The target is a YkuD domain-containing protein from an unclassified cyanobacterium, possibly a single domain of it.

Target sequence: MGMSYMLTFFMDLRPSNTLLEGRMILTKNGELIDIYRATSGSVGNQDRDDTDSKGRGAIPATMEVGLKNYWVETKAIPMPNKKGIEGNFYAIKPFTVSVGGVQRGDFGVHADANVPGSAGCIVLPPDGNGWKVFQERMRDISKEGVGRVPLQVVYW

The site spans strands carrying Met6, Thr8, Phe10, Arg23, Ile25, Glu31 and Val154, bordered by loops carrying Asp12, Asn29 and Trp156. The binder is a helical minibinder of 66 residues.

Starting binder: MEKIDVEITVEEYNMLLEEFMKSEAKKGAKETAEKLGKSSIQPIDSIIESFLGFIYKYKLEKKKKQ

Predicted starting complex, target first:
């Protein structure tokens, strides 16, 4: 055993009037499998001070909320009728976190559907193959009997 | 990079990520501001490549102790 999967989401949070883009990487035993383009938060709400802005800001950094890890569930929840998702949703645990006295939660990984960015979920752009490949990886990891992948969220 | 037959735990990964990010923050405050003001190059990809290299070096050192 001992071969661990990890997801790590990197983004340089800063004031911007355009959608910022980060990267999420998937590793196994510290070796790169995939790099995905990804973002979190909405246009105008992606500064470091915005992670306590419910419904607007980027998902808070792992250390900001006192966690060792978030966890991404590898089995998709199909949400074809949920506006802004319109497809598979990979839940992020814990369900709720506290940042600056504000409760935020119900985060997940899904495609960046019709409106650029998110209310806090980590979203992958629909162009290119990143979202397709991410789903294939989560399916394969789930079939290995791995129900959750540790997630680190880091900003600088 | 060649694969190294050494296991990395979640705890080791988290430690390496934390140490790497502290090192980048200390090294880069002045240089990063100057580079971002002058360049269209995405530094995030360079940072990720450096982190993967940092893990690789750790795995090499761990293998030597075996």
């Amino acid at each position: 055993m001992g071969m661990s999967y990890m997801l790590t989401f990197f983004m340089d949070l800063r004031p911007s009037n355009t959608l910022l883009e980060g990267r999420m990487i998937l590793t196994k035993n510290g070796e790169l499998i995939d790099i995905y383009r990804a973002t979190s938060g909405s246009v105008g709400n992606q500064d470091r001070d915005d992670t306590d802005s419910k419904g607007r800001g980027a998902i808070p950094a792992t250390m900001e909320v006192g966690l060792k890890n978030y966890w991404v569930e590898t089995k998709a929840i199909p949400m074809p009728n949920k506006k802004g998702i319109e497809g598979n949703f990979y839940a992020i645990k814990p369900f709720t976190v506290s940042v600056g006295g504000v409760q935020r939660g119900d985060f997940g990984v899904h495609a960046d559907a019709n409106v650029p960015g998110s209310a806090g979920c980590i979203v992958l752009p629909p162009d290119g193959n990143g979202w397709k490949v991410f789903q294939e990886r989560m399916r394969d990891i789930s079939k290995e009997g791995v129900g959750r992948v540790p997630l680190q969220v880091v900003y600088w | 990079m060649e694969k190294i037959d050494v296991e990395i735990t979640v705890e080791e990964y988290n430690m390496l990520l934390e140490e790497f990010m502290k090192s980048e923050a200390k090294k880069g405050a002045k240089e990063t501001a100057e580079k971002l003001g002058k360049s269209s190059i995405q530094p995030i990809d360079s940072i990720i490549e450096s982190f993967l290299g940092f893990i690789y070096k750790y795995k090499l050192e761990k293998k030597k102790k075996q």

Every structure and effect described here comes from computation rather than experiment. Each variant edits the running best, initially the starting binder, and is compared with it.

## Variant 1

Statement: K3H/I8S/Y13I/I44M would impair predicted recognition of the target. True?

Prediction: True, severely. No reliable pose emerges, so the variant is dropped. Binder Tyr13 had hydrogen-bonded to target Thr8, which isoleucine's side chain cannot do, and binder Ile44 had rested against target Phe10 and Trp156. No single edit can be blamed.

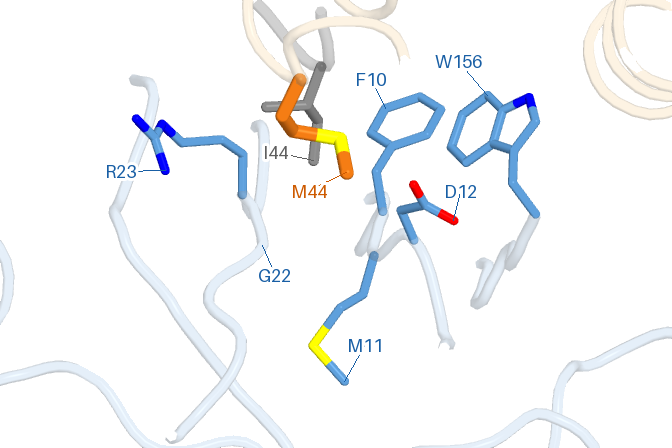
I44M near target Phe10, Arg23 and Trp156, with the old side chain gray, the new one orange and target residues blue. Throughout, dashed lines are the polar contacts of just the one model drawn; some don't hold up in repeat predictions, and the text doesn't count them.

## Variant 2

Does Y13V/N14H/I44L/K59N make this a better binder in the model?

Prediction: No, a far worse one, without a dependable pose. The edits replace Tyr13 again, along with binder Asn14, which hydrogen-bonded to target Asn69 and Gln152, and binder Lys59, which paired with target Glu31. Disturbing so many polar anchors may be too much.

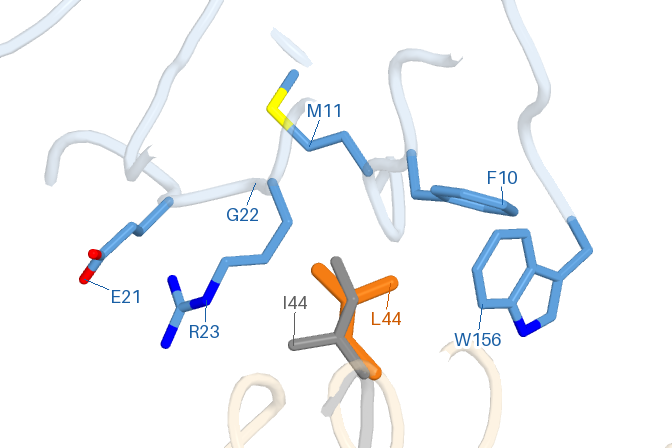
I44L near target Phe10, Arg23 and Trp156.

## Variant 3

Will I8S/Y13T/M21R/I48W let the modelled binder engage the target more strongly?

Prediction: No, far less strongly, and its placement is uncertain. Tryptophan may crowd the space that binder Ile48 filled against target Phe10, Arg23 and Ile25, though the loss of binder Tyr13 is again a suspect.

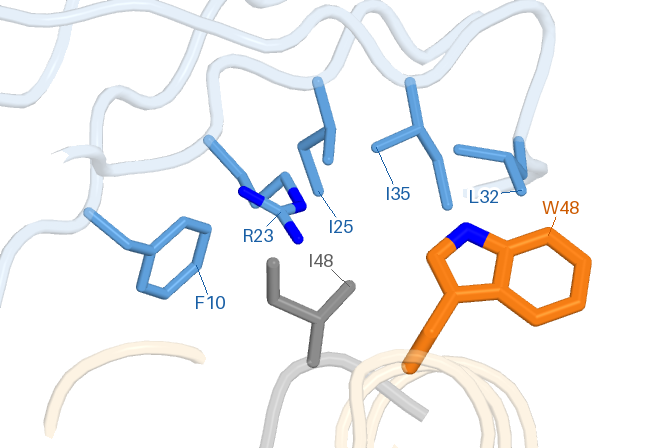
I48W, laid onto the earlier pose, near target Phe10, Arg23 and Ile25.

## Variant 4

In what direction, if any, would I4L/T9S/P43K/I47M move predicted binding?

Prediction: Upward. In the binder's third helix, Lys43 forms a salt bridge with target Asp12 where proline made no lasting contact, and Met47 reaches target Phe10 as well as Trp156. Binder Lys30 also pairs with Asp12. In the binder's opening loop, Leu4 keeps a backbone bond to target Glu31 and Ser9 gains one to target Gly2. Fuller coverage of the aromatic patch may help, though the credit is shared. All four edits enter the running best.

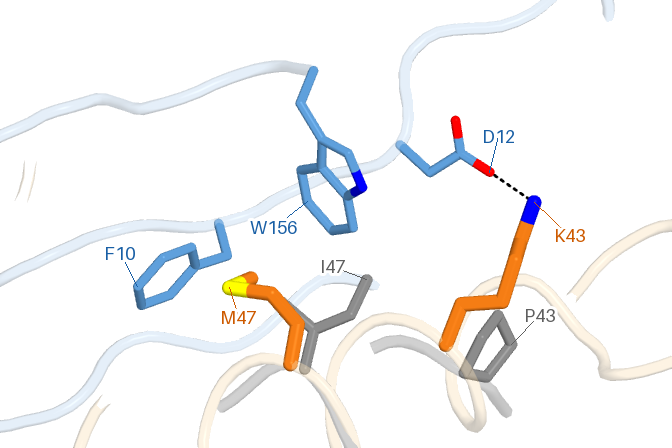
I47M/P43K near target Phe10, Asp12 and Trp156.

## Variant 5

Can you tell me whether L4Y/E7N/S9D/E12M improves or worsens predicted binding?

Prediction: Neither; it looks neutral and is not kept. Binder positions 4 and 9 lose their backbone bonds and Asn7 only grazes the target, but binder Asp5 and Val6 gain hydrogen bonds to target Asn29. The loop seems able to trade contacts.

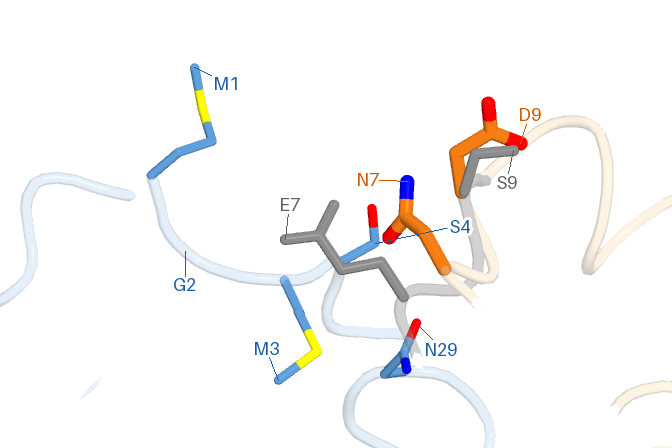
E7N/S9D near target Gly2, Met3, Ser4 and Asn29.

## Variant 6

After E7K/I8L/K30R/Q42E, how well is this binder expected to bind?

Prediction: Probably about as well as before, so the running best stands. Binder Leu8 keeps isoleucine's backbone bonds to target Ser4 and Asn29, and binder Arg30 preserves the salt bridge to target Asp12. These conservative swaps retain the local chemistry, while binder Glu42 stays off the interface.

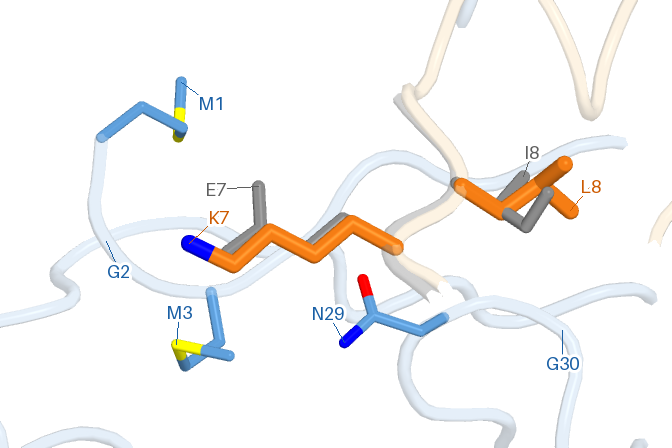
I8L/E7K near target Gly2, Met3 and Asn29.

## Variant 7

Statement: E7D/N14H/L17V/K30Q would impair predicted recognition of the target. True?

Prediction: True, and by a wide margin. In the binder's first helix, His14 trades hydrogen bonds to target Asn69 and Gln152 for one to the target's Lys68 backbone, and the shorter Val17 no longer reaches target Val154. Uncharged binder Gln30 leaves target Asp12 and Trp156. These losses plausibly add up.

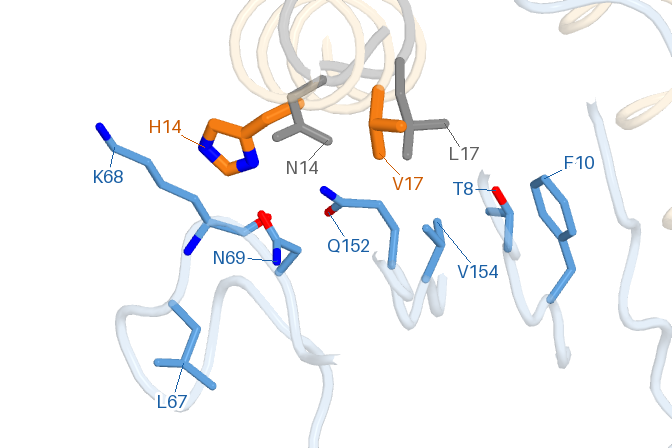
N14H/L17V near target Lys68, Asn69, Gln152 and Val154.

## Variant 8

Does L4V/L17G/I44F/I48D make this a better binder in the model?

Prediction: No, a much worse one, with no trustworthy pose. Glycine removes the binder side chain that covered target Val154 and can loosen a helix. Aspartate puts a charge where binder Ile48 met the nonpolar target residues Phe10 and Ile25. Either could be costly.

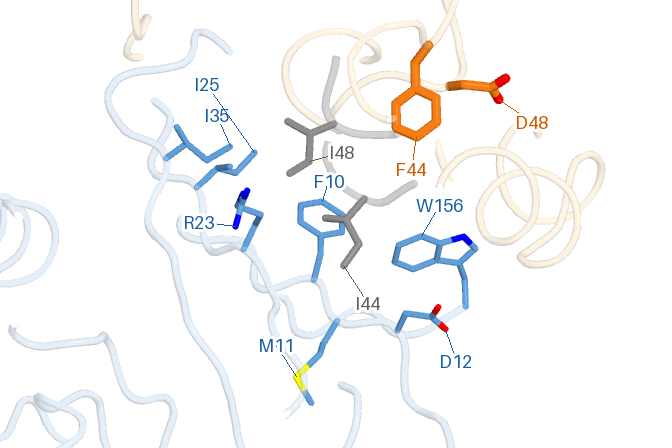
I44F/I48D, laid onto the earlier pose, near target Phe10, Arg23 and Ile25.

## Variant 9

Will E7Q/Y13M/K43R/L52W let the modelled binder engage the target more strongly?

Prediction: No, less strongly. Binder Met13 still touches target Met6 but lacks tyrosine's hydrogen bond to Thr8, a plausible cost. Binder Arg43 keeps the bridge to target Asp12 but lies near the like-charged target Arg14. Binder Trp52 adds contact with target Thr27 without rescuing the variant.

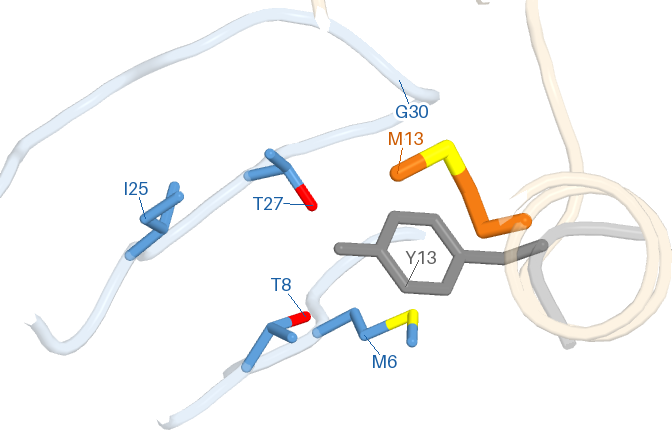
Y13M near target Met6, Thr8 and Gly30.

## Variant 10

In what direction, if any, would L4I/E7Q/L52F/K62A move predicted binding?

Prediction: Downward. Binder Phe52 spreads from target Leu32 onto Ile25 and Thr27, while the binder's opening loop rearranges its backbone bonds and loses the one to target Glu31. Variant 9 also combined E7Q with an aromatic at position 52, so either could be responsible.

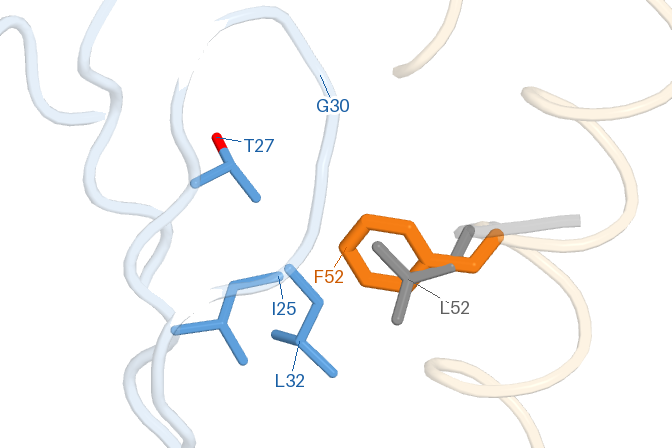
L52F near target Ile25, Thr27 and Leu32.

## Variant 11

Can you tell me whether L4K/E12D/K43W/M47H improves or worsens predicted binding?

Prediction: Neither; it appears neutral and is set aside. Binder Trp43 exchanges the salt bridge with target Asp12 for contact with Trp156, and binder His47 touches target Phe10 and Trp156 as methionine did. The bridge therefore seems replaceable, perhaps because the aromatic patch stays covered.

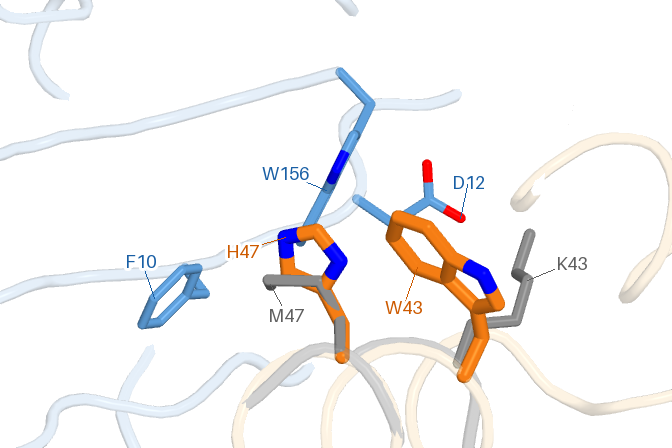
M47H/K43W near target Phe10, Asp12 and Trp156.

## Variant 12

After N14S/M21Y/I48P/L52K, how well is this binder expected to bind?

Prediction: Probably far less well than before; no convincing pose is found. Proline at binder position 48 may distort the helix lying over target Phe10, and binder Lys52 brings charge where leucine met target Leu32. Binder Ser14 may also be too short to replace asparagine's hydrogen bonds.

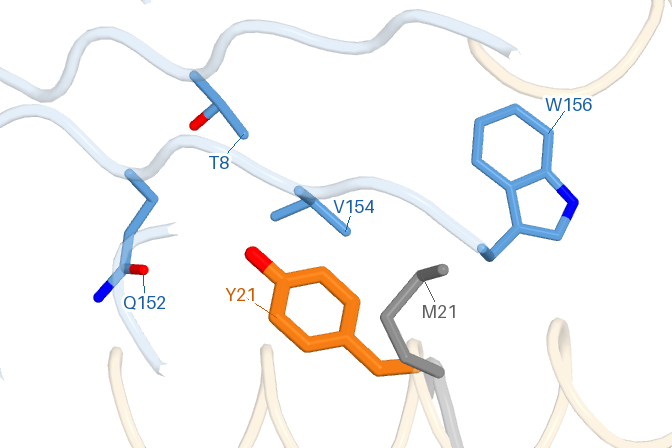
M21Y, laid onto the earlier pose, near target Val154 and Trp156.

## Variant 13

Statement: I8V/E12D/Y13W/I41G would impair predicted recognition of the target. True?

Prediction: True, greatly. Binder Trp13 keeps the hydrogen bond to target Thr8 and touches more of the target, so that bond alone is not enough. Binder Val8 loses the backbone bonds to target Ser4 and Asn29, and binder Gly41 gives up packing against target Glu21, Gly22 and Arg23. The larger ring may displace the neighboring loop.

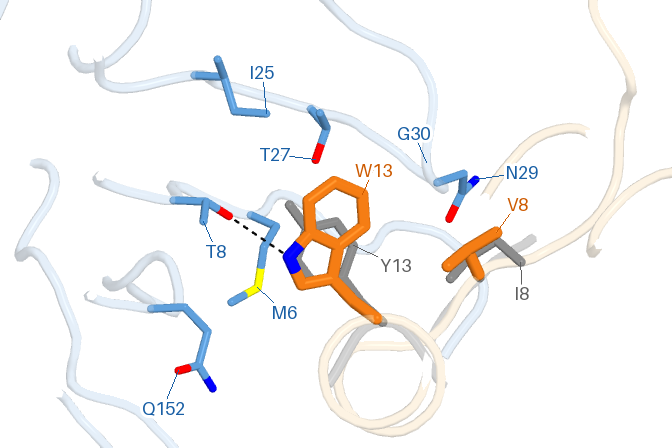
Y13W/I8V near target Met6, Thr8, Asn29 and Gly30.

## Variant 14

Does S9T/K26M/A29V/K38L make this a better binder in the model?

Prediction: Yes, it does. In the binder's second helix, Met26 and Val29 settle against target Trp156, which their predecessors did not steadily touch, and Ala33 joins them. Binder Thr9 loses the bond to target Gly2, binder Lys30 loses its salt bridge, and Leu38 stays off the target. Enclosing the indole ring in nonpolar groups is the likeliest benefit, though no edit is tested alone. This becomes the running best.

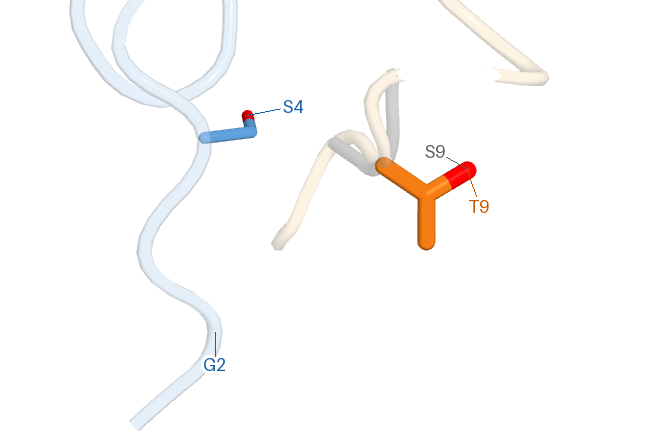
S9T near target Gly2 and Ser4.

## Variant 15

Will L4M/Y13M/I44T/M47F let the modelled binder engage the target more strongly?

Prediction: No, less strongly. Binder Met13 again lacks the bond to target Thr8. The smaller, polar Thr44 of the binder loses target Met11 and Asp12, and binder Phe47 keeps target Trp156 but loses Phe10. Thinner packing probably contributes.

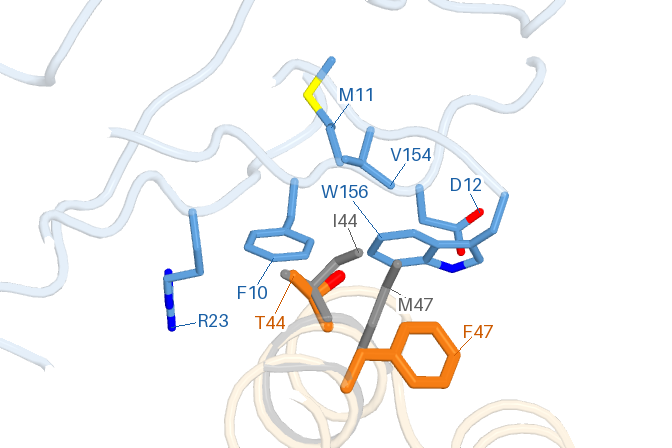
I44T/M47F near target Phe10, Met11, Asp12 and Trp156.

## Variant 16

In what direction, if any, would K3N/I8L/I41S/I48V move predicted binding?

Prediction: No direction; it stays put, as does the running best. Binder Leu8 holds the backbone bond to target Asn29, and binder Val48 still covers target Phe10 and Ile25, though not Arg23. Binder Ser41 merely brushes the target, suggesting that isoleucine's packing there is dispensable.

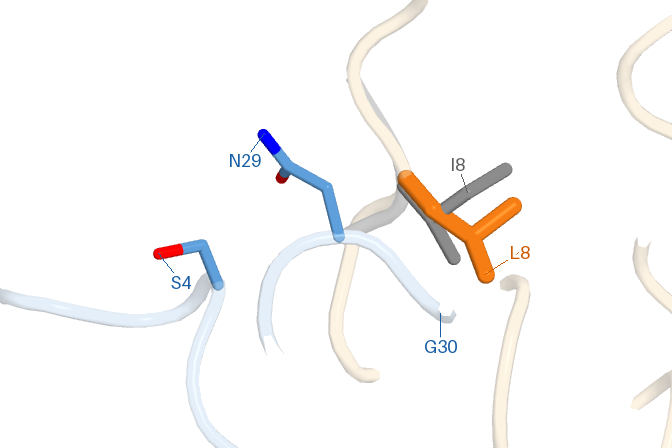
I8L near target Ser4, Asn29 and Gly30.

## Variant 17

Can you tell me whether E7S/M26F/A33Y/K43R improves or worsens predicted binding?

Prediction: Worsens it. Binder Phe26 still meets target Trp156, but binder Tyr33, Arg43 and Val29 all lose touch with that ring, although Arg43 keeps the bridge to target Asp12. The bulkier side chains may prevent the helices from closing around it.

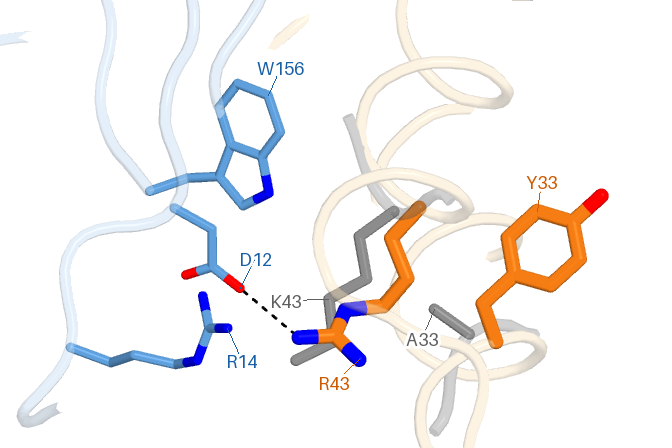
K43R/A33Y near target Asp12, Arg14 and Trp156.

## Variant 18

After I8L/V10P/M26K/K43Q, how well is this binder expected to bind?

Prediction: Probably much less well than before. Binder Pro10 abandons valine's contacts with target Met6 and Pro150, binder Leu8 loses its backbone bonds, and binder Gln43 leaves target Asp12 and Trp156. Binder Lys26 still touches Trp156. Since I8L appeared in neutral variants, the other edits are likelier causes.

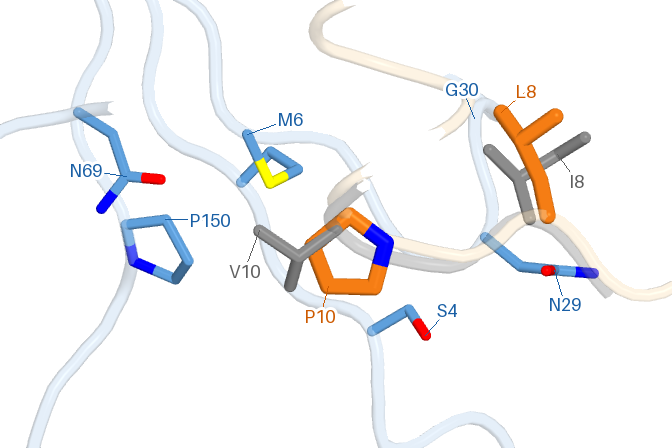
I8L/V10P near target Ser4, Met6, Asn29 and Pro150.

## The best design

Variant 14 is the overall best, with a confidently modelled interface and predicted binding far better than at the start. Position 9 has returned to threonine, so the net edits are I4L/K26M/A29V/K38L/P43K/I47M.

Final binder: MEKLDVEITVEEYNMLLEEFMKSEAMKGVKETAEKLGLSSIQKIDSMIESFLGFIYKYKLEKKKKQ

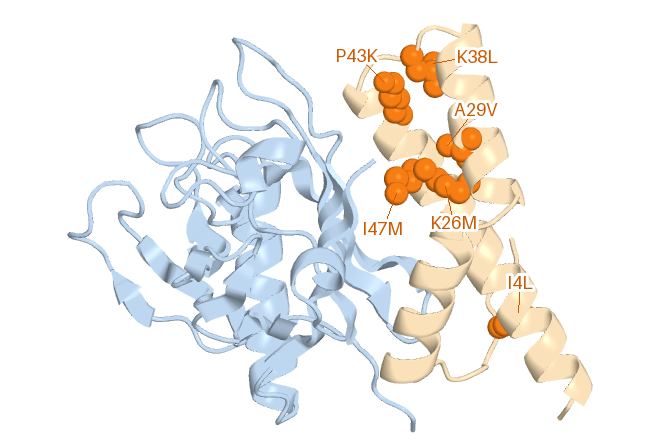
The final complex, with the target pale blue, the binder pale orange and side chains that differ from the start as orange spheres.

## What this target wants

The predictions favor close coverage of target Phe10 and Trp156. Binder Ile44, Met47 and a branched nonpolar residue at 48 cover Phe10, while Met26, Val29 and a small Ala33 help enclose Trp156. Lysine at 43 suits target Asp12, though a variant with tryptophan there holds level.

Along the binder's first helix, they favor Val10 against target Met6, Tyr13 bonded to target Thr8, Asn14 bonded to target Asn69 and Gln152, and Leu17 against target Val154. Every variant replacing one of these fares worse. Isoleucine or leucine at binder position 8 supports backbone bonding to target Asn29, and binder Asp45 and Lys59 complement target Arg23 and Glu31. Binder positions 3, 4, 7, 9 and 12 appear more tolerant.

Because edits always come in groups, the warnings are inferences: avoid proline or glycine at helical contact positions, charge at 48 or 52, and large aromatics at 33, 48 or 52.